The starting design is an antibody Fv that sits across a helix of its target, a DUF2218 domain-containing protein from Chitinimonas taiwanensis.

Target: MIECHTTVHTKRAAQFLFKLCKHFARKIPVDFDAQQGVAHFPFGIGRLYADDATLRLEAAAADPALLARVCQVLEDHLQLMRRAENAALDWQPRQP

Starting design: VH: QVQLVQSGAEVAKPGTSVKLSCKASGYTFNSYLIQWVKQRPGQGLEWIGTIFNFNGLTGYAQKFQGKATLTADKSSKTVYMHLSSLASEDSAVYYCARNSPLGFDGLKYWGQGTSVTVSS VL: DIVMTQSHLSMSTSLGDPVSITCKASQDVGKYLAWYQQKPGQSPRRLIYSASSRDIGVPDRFTGSGAGTDFTFTISSVQAEDLAVYYCQQNLGSPLTFGGGTKLEIK

Backbone model:
Amino acid sequence: MIECHTTVHTKRAAQFLFKLCKHFARKIPVDFDAQQGVAHFPFGIGRLYADDATLRLEAAAADPALLARVCQVLEDHLQLMRRAENAALDWQPRQP
Amino acid sequence: QVQLVQSGAEVAKPGTSVKLSCKASGYTFNSYLIQWVKQRPGQGLEWIGTIFNFNGLTGYAQKFQGKATLTADKSSKTVYMHLSSLASEDSAVYYCARNSPLGFDGLKYWGQGTSVTVSS
Amino acid sequence: DIVMTQSHLSMSTSLGDPVSITCKASQDVGKYLAWYQQKPGQSPRRLIYSASSRDIGVPDRFTGSGAGTDFTFTISSVQAEDLAVYYCQQNLGSPLTFGGGTKLEIK
């Protein structure tokens, strides 16, 4: 198994962990709680660890191409969730 | 809309090299893996390798180790494939394609292909 | 490597008739299989993913079925525009591998 990891600095780490794990659990086996999660992709393993200030993402797979798939899935879904929350609609009052 | 626009056709002599490009556009959220696929005239599809352009992580089919090299420019969302030591069997159409969000649903978005012709 | 085998290189059929194209994996790939249509001079187009799910805009006449090692792609009523080569592809392992293709011809 080859591995890679990344750490995201955020006070919303537990929230992102929960959202990611809940989303993945719709399609694959995921074991998680408020502080850690393990996603069992058919091509590898994603691990998530949250504390008050960081979300750590770990990926493991049998070869570099499979590892890239795990990394892509974790990165893309985290970025989507971060952008969706940052891009929440800003309703403006009607002001001429 | 998601688009993958590939560089133009190449004609090259044996023993030289070429560099193909694949520019992604229409992404509103994330950069995805880019897969490269070879198709020789009248033949099927053959996977070359993958790159995650966000961090540069690559993986190759064993047959293409040392033949193909994938790189990425994150700021322009462009992936490059360098083919070295060209031979007649490298004459083919080369496609780039975007990986699926979950990594196991196949390739929805394909570039138009780049024809490489190696002739003496 | 996971070898994907399409036993028929070509098939001839009449307009309006059903046709089924088979694909066999050398090992269990679960449901991680896609079907592509490639018309002459064009890029492949994904029609089916996850063995049986149609992409948006793909007509209902195209269906996929199977799991594990044996997969079938069916066109329930062949139309003239369905003249193409059809490929299966497994998405579980590395390398990604395609079947050899089945050319559909309309008589």
């Amino acid at each position: 198994m080859i591995e890679c990891h990344t750490t995201v600095h955020t006070k919303r780490a537990a929230q992102f962990l929960f959202k990611l794990c809940k989303h993945f659990a719709r399609k694959i086996p995921v074991d998680f709680d408020a502080q850690q999660g393990v996603a069992h992709f058919p091509f590898g393993i994603g691990r998530l660890y949250a504390d008050d200030a960081t979300l750590r993402l770990e990926a493991a797979a049998a070869d570099p191409a499979l590892l890239a798939r795990v990394c892509q899935v974790l990165e893309d879904h985290l970025q989507l969730m971060r952008r969706a929350e940052n891009a929440a609609l800003d309703w403006q009052p009607r002001q001429p | 809309q998601v688009q993958l626009v590939q560089s133009g056709a190449e004609v090259a002599k044996p023993g030289t090299s070429v560099k193909l490009s694949c520019k992604a556009s229409g992404y509103t959220f994330n950069s995805y893996l880019i897969q490269w696929v070879k198709q020789r005239p009248g033949q099927g599809l053959e996977w070359i390798g993958t790159i995650f352009n966000f961090n540069g992580l690559t993986g190759y089919a064993q047959k293409f180790q040392g033949k193909a090299t994938l790189t990425a420019d994150k700021s322009s969302k462009t992936v490059y494939m360098h083919l070295s030591s060209l031979a007649s069997e490298d004459s083919a159409v080369y496609y780039c394609a975007r990986n699926s969000p979950l990594g196991f649903d196949g390739l929805k978005y394909w570039g138009q292909g780049t024809s490489v012709t190696v002739s003496s | 490597d996971i070898v994907m085998t399409q036993s028929h290189l070509s098939m001839s059929t009449s307009l309006g008739d059903p046709v089924s194209i088979t694909c066999k994996a050398s090992q269990d790939v679960g449901k991680y299989l896609a079907w592509y249509q490639q018309k002459p001079g064009q890029s492949p187009r994904r029609l089916i993913y996850s063995a049986s799910s149609r992409d948006i805009g793909v007509p209902d006449r195209f269906t996929g079925s199977g799991a594990g090692t044996d997969f079938t792609f069916t066109i329930s009523s062949v139309q003239a525009e369905d003249l193409a080569v059809y490929y299966c592809q497994q998405n579980l392992g590395s390398p990604l591998t395609f079947g050899g293709g089945t050319k559909l011809e309309i008589k």

Heavy chain (HC) and light chain (LC) residues are numbered sequentially along each chain, and residues without a chain label belong to the target. HC CDR-H1 and CDR-H2 lie along the helix from A65 to L80, while LC CDR-L3 meets D63, L66 and R69. HC CDR-H3 hydrogen-bonds to Q72 and reaches a largely hydrophobic patch around F24, I28, P42 and F43.

All structures and outcomes here are computed predictions, with no experiment to confirm them. Each round starts from the parent sequence, the best design so far.

HC L33, in CDR-H1, rests on A68, R69 and Q72, with a backbone hydrogen bond to Q72. Is HC L33Y predicted to weaken the interaction? Yes, it is, and the variant has no reliable pose. Tyrosine is probably too large for a spot so close to the helix.

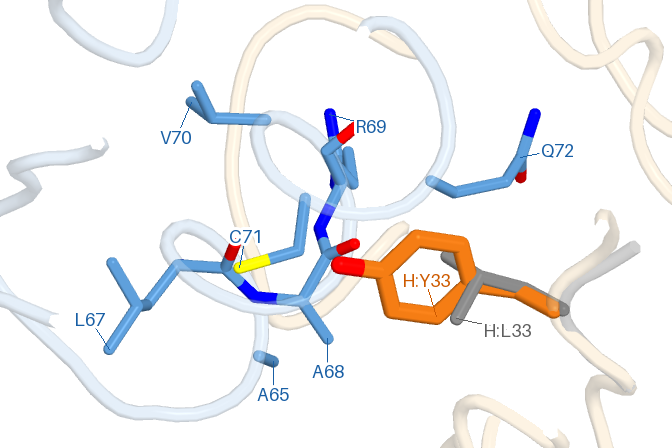
HC L33Y overlaid on the parent's pose near A68, R69 and Q72, with the old side chain gray, the new one orange and target residues blue. Dashes in these pictures mark polar contacts in a single prediction; the description keeps to bonds found in a majority of the models.

HC F104 covers I28, P42 and F43, and the backbone of LC N91 bonds to R69. Is HC F104L + LC N91S expected to bind worse than the parent sequence? Yes, worse, and its placement is uncertain. Leucine may cover the patch less fully, or serine may support CDR-L3 less well, but the two changes cannot be separated.

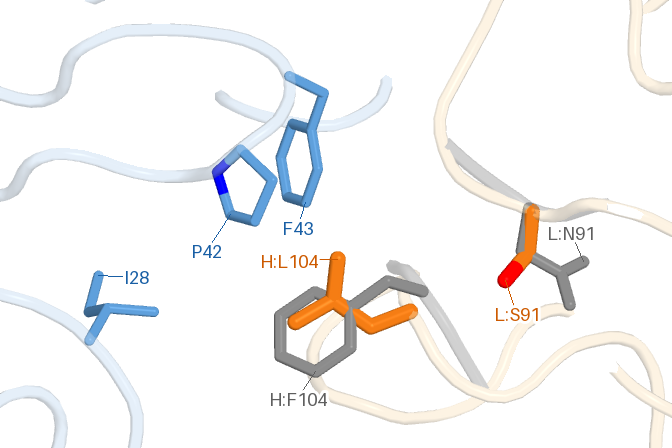
HC F104L + LC N91S with I28, P42 and F43.

HC L33N + LC Y32L alters the leucine on the helix and a CDR-L1 tyrosine that lies against P42. Would the predictions rank this variant above or below the parent sequence? Below; modelled binding drops and no clear pose emerges. Both changes plausibly give up nonpolar contact, and either could be responsible.

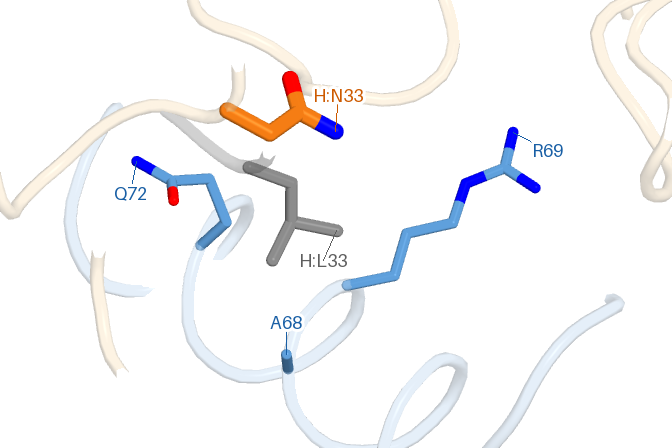
HC L33N with A68, R69 and Q72.

LC L96, in CDR-L3, only grazes R69. Is LC L96K a favourable change for predicted binding? No, it is unfavourable, and the Fv finds no settled position. A positive charge beside an arginine, probably partly buried between the antibody chains, is a likely cause.

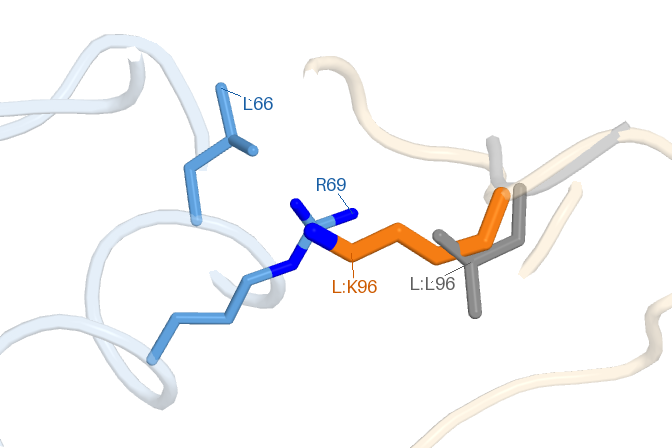
LC L96K overlaid on the parent's pose near L66 and R69.

HC N30, in CDR-H1, has no lasting contact with the target. Does HC N30I weaken the computed interaction? Yes, it does, leaving no dependable pose. The contacts do not explain this, though an exposed loop position may suit a polar residue better.

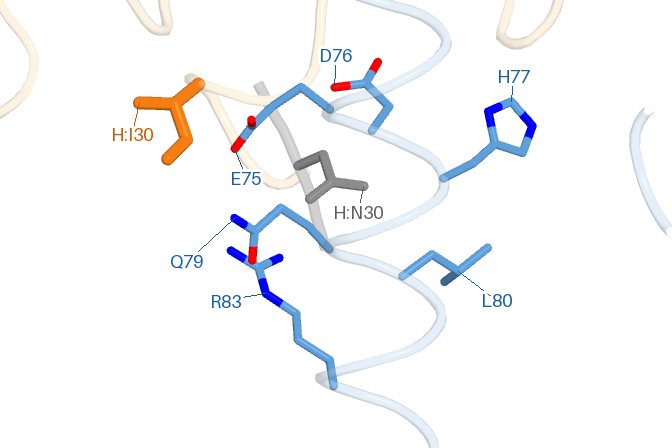
HC N30I overlaid on the parent's pose near E75, D76, Q79 and L80.

HC N30T puts threonine at the same noncontacting position. Is the design then predicted to bind worse? No, about the same. HC T30 brushes E75, and neighbouring HC S31 now leans on D76. Threonine branches like isoleucine, so its smaller size or its hydroxyl may be why it is tolerated. The parent sequence stays.

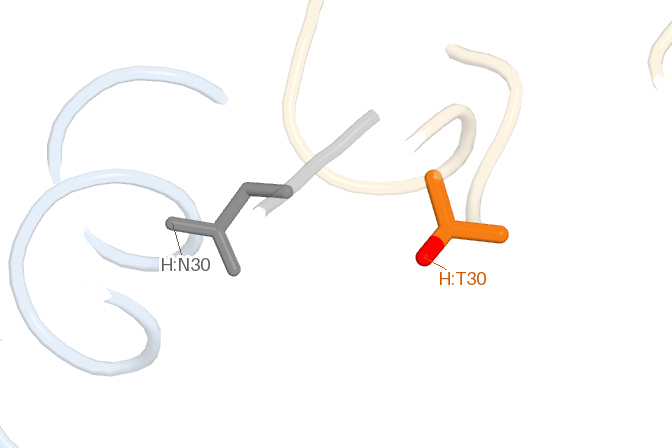
HC N30T, with the parent overlaid on the variant's pose and no target residue near enough to draw.

HC N99, in CDR-H3, hydrogen-bonds to Q72. For someone choosing a variant to order, does HC N99H promise better or worse binding? Neither, the prediction is about the same. Histidine gives up that bond and just reaches R69, while HC R98 gains a salt bridge to D76. HC L102 leaves F24, and LC G93 loses its backbone bond to R69. Gains and losses appear to cancel, and the change is not kept.

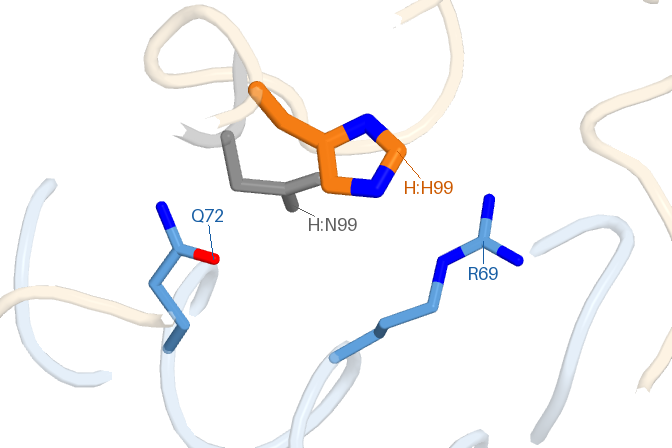
HC N99H with R69 and Q72.

LC G93, in CDR-L3, bonds to R69 through its backbone. Does LC G93Y help predicted binding? No, it harms it, and the pose becomes uncertain. The loop may need glycine's backbone freedom, or may have no room for a ring.

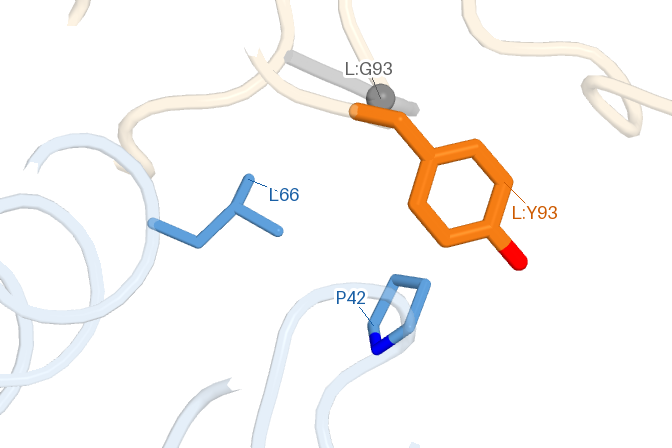
LC G93Y with P42 and L66.

HC Y32 lightly touches Q72 and D76, and the backbone of HC P101 bonds to Q72. Does HC Y32S + HC P101L weaken the modelled interaction? No, it is essentially unaffected. Serine still skims Q72, and leucine settles on D76 and L80. However, HC P101's bond is gone, HC N99 also lets go of Q72, HC L102 leaves F24 and HC F104 leaves P42. The new packing seems only to offset these losses, so the parent sequence stands.

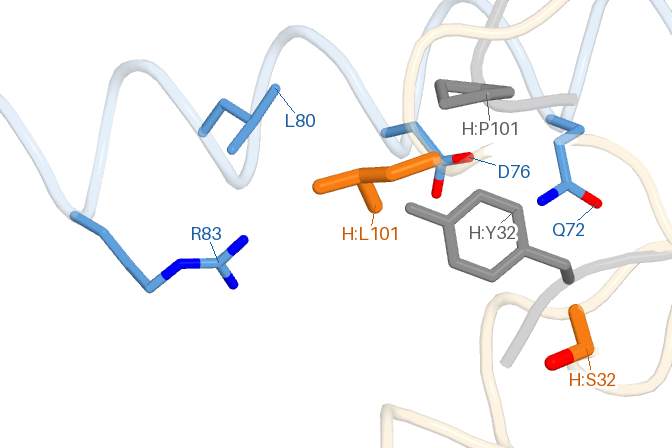
HC Y32S + HC P101L near Q72, D76 and L80, with the parent overlaid on the variant's pose.

HC F52L + HC P101F replaces a CDR-H2 ring lying on C71, Q72 and E75, along with that same proline. Is this a worse binder in the prediction? Yes, and it cannot be placed with confidence. Removing the ring from the helix may be costly, or the new ring may crowd CDR-H3; this round cannot say which.

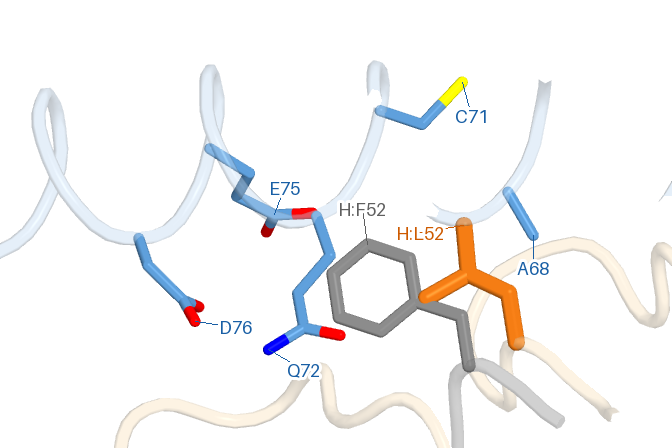
HC F52L with C71, Q72 and E75.

HC L57, in CDR-H2, sits against L67 and A68. Should HC L57E be expected to bind better or worse than the parent sequence? Worse, with no trustworthy pose. Glutamate probably sheds water against this nonpolar surface without finding a positive partner.

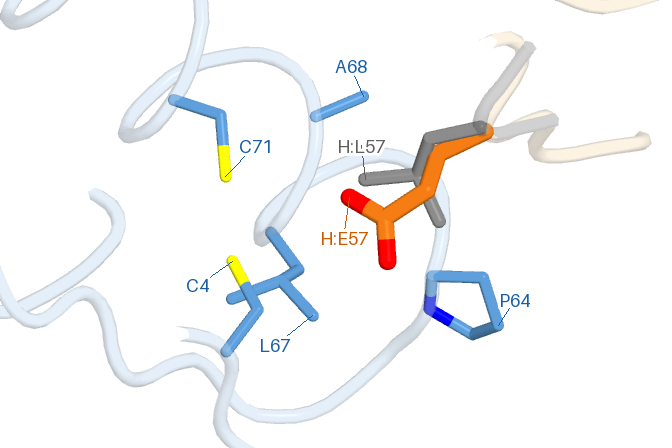
HC L57E overlaid on the parent's pose near L67, A68 and C71.

HC F54, also in CDR-H2, lies against E75. Is HC F54K favourable for computed binding? Yes, it is. Lysine keeps the packing and adds a salt bridge to E75, plausibly a better match for an acidic neighbour than a nonpolar ring. This variant becomes the parent sequence.

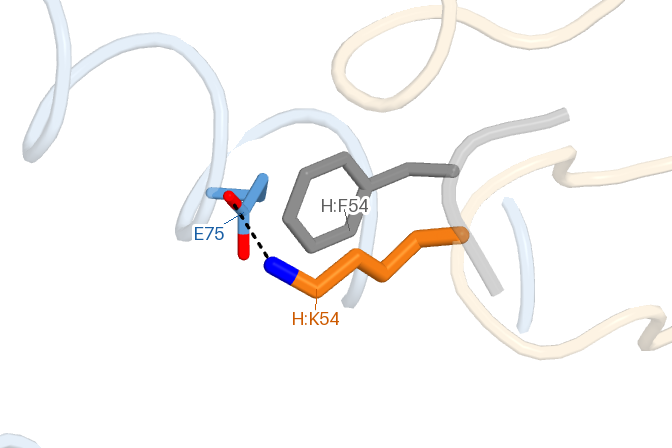
HC F54K with E75.

LC N91L changes, on its own, the asparagine whose backbone bonds to R69. Is it predicted to weaken the interaction? Yes, and no convincing pose remains. Leucine could make the same backbone bond, so the asparagine side chain may be holding the loop in shape. That would also fit the earlier variant with serine here.

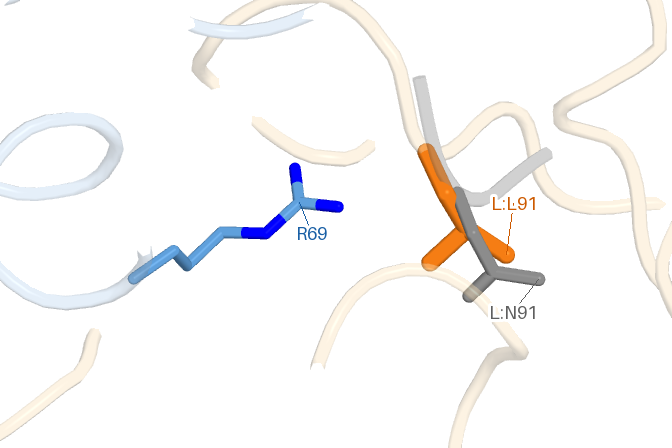
LC N91L with R69.

LC G93R returns to the glycine whose backbone meets R69. Is the variant expected to bind worse than the parent sequence? Yes, far worse, and its pose is unresolved. Tyrosine and arginine both suggest that this position takes bulk poorly, and repulsion from R69 may add to the cost here.

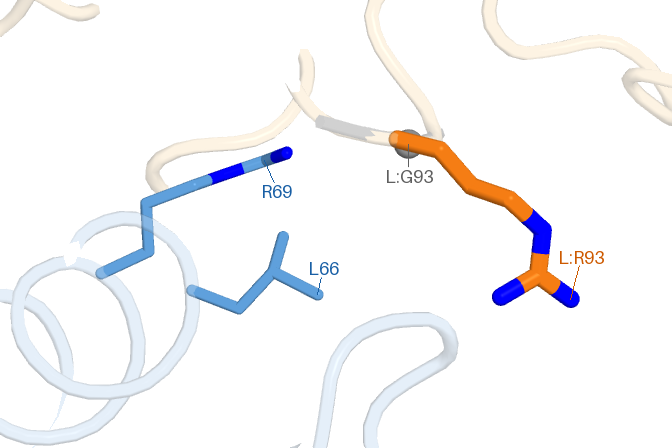
LC G93R with L66 and R69.

HC F52 lies on C71, Q72 and E75, and HC K54 pairs with E75. Does HC F52Y + HC K54R look better or worse as a candidate to order? Much better; predicted binding improves greatly. Tyrosine stays on C71 and Q72 and adds a hydrogen bond to D76. Arginine forms salt bridges with both E75 and D76 and packs against Q79. Nearby, the HC Y32 backbone bonds to D76 and HC L57 reaches C71.

A hydroxyl and a broad guanidinium group both seem well suited to the acidic pair, although neither change can take the credit alone. Both enter the parent sequence.

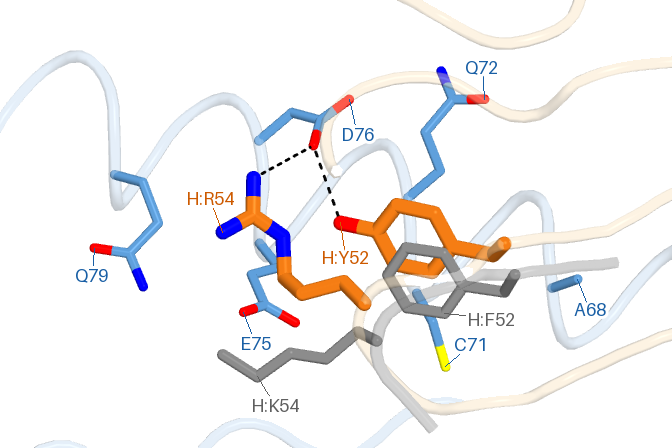
HC F52Y + HC K54R with C71, Q72, E75, D76 and Q79.

HC N55, next along CDR-H2, makes no consistent target contact. Is HC N55Q a favourable change in the prediction? Yes, favourable. Glutamine hydrogen-bonds to E75 and the L89 backbone and packs against E75 and W91, while HC R54 gains a bond to the A87 backbone. The extra methylene probably brings the amide within reach of the loop beyond the helix. LC G93 loses its bond to R69, which suggests that bond is dispensable. The change is carried forward.

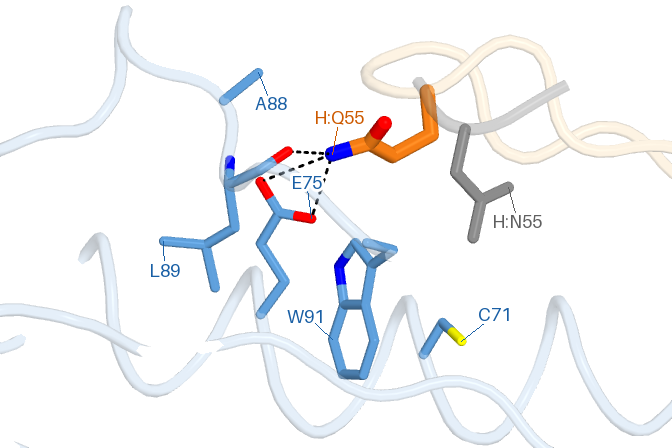
HC N55Q with E75, L89 and W91.

HC R54 now forms salt bridges with E75 and D76, packs on E75, Q79 and A88, and bonds to the backbones of E85 and A87. Does HC R54H weaken the modelled interaction? Yes, severely. Histidine keeps only packing and a hydrogen bond with E75. HC Y52 loses its hold on D76 and HC Q55 its bond to E75, while HC L57 regains L67 and LC G93 regains R69. Shorter and mostly uncharged, histidine probably cannot sustain the network, and the parent sequence is retained.

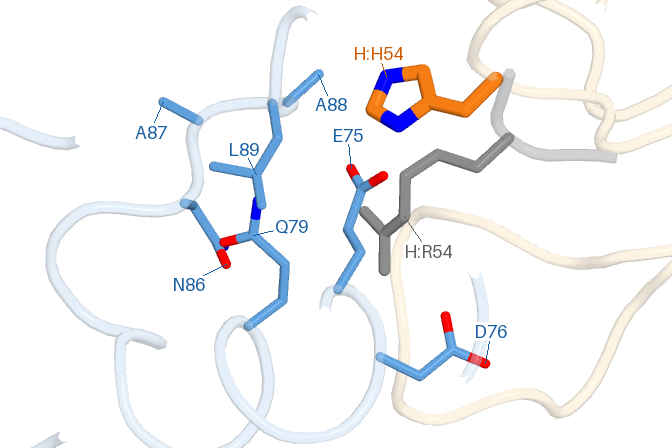
HC R54H with E75, D76, Q79 and A87.

The best design overall carries HC F52Y + HC F54R + HC N55Q. It is predicted to bind far better than the starting design, with a confidently modelled interface.

Final design: VH: QVQLVQSGAEVAKPGTSVKLSCKASGYTFNSYLIQWVKQRPGQGLEWIGTIYNRQGLTGYAQKFQGKATLTADKSSKTVYMHLSSLASEDSAVYYCARNSPLGFDGLKYWGQGTSVTVSS VL: DIVMTQSHLSMSTSLGDPVSITCKASQDVGKYLAWYQQKPGQSPRRLIYSASSRDIGVPDRFTGSGAGTDFTFTISSVQAEDLAVYYCQQNLGSPLTFGGGTKLEIK

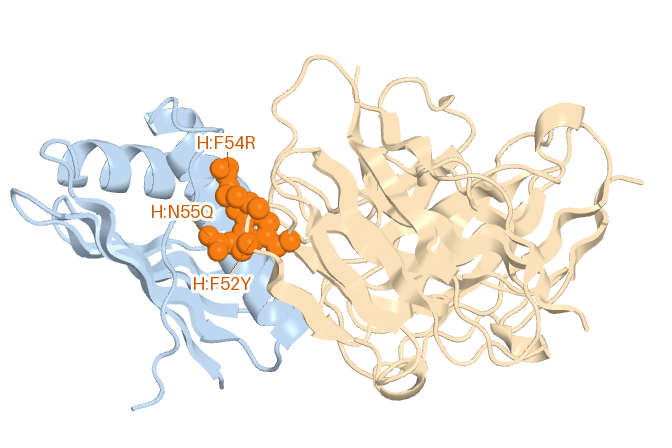
The final complex, with the target pale blue, the binder pale orange and side chains that differ from the start shown as orange spheres.

Against this target, the predictions favour polar groups from CDR-H2 gathered around E75 and D76. HC position 54 wants a long, positive side chain: lysine beats phenylalanine, and arginine far outperforms histidine. Alongside that arginine, the best design has tyrosine at HC 52 to cover the helix and bond to the acids, and glutamine at HC 55 to reach L89 and W91.

Elsewhere they favour keeping the nonpolar contacts, with HC L33 and HC L57 around A68. HC F104 and LC Y32 near P42 also look worth keeping, though each was changed only as part of a pair. Near R69, the preferred residues are LC N91, LC G93 and LC L96. The changes to avoid are a large ring at HC 33, an acid at HC 57, isoleucine at HC 30, leucine at LC 91, bulk at LC 93 and positive charge in CDR-L3 beside R69.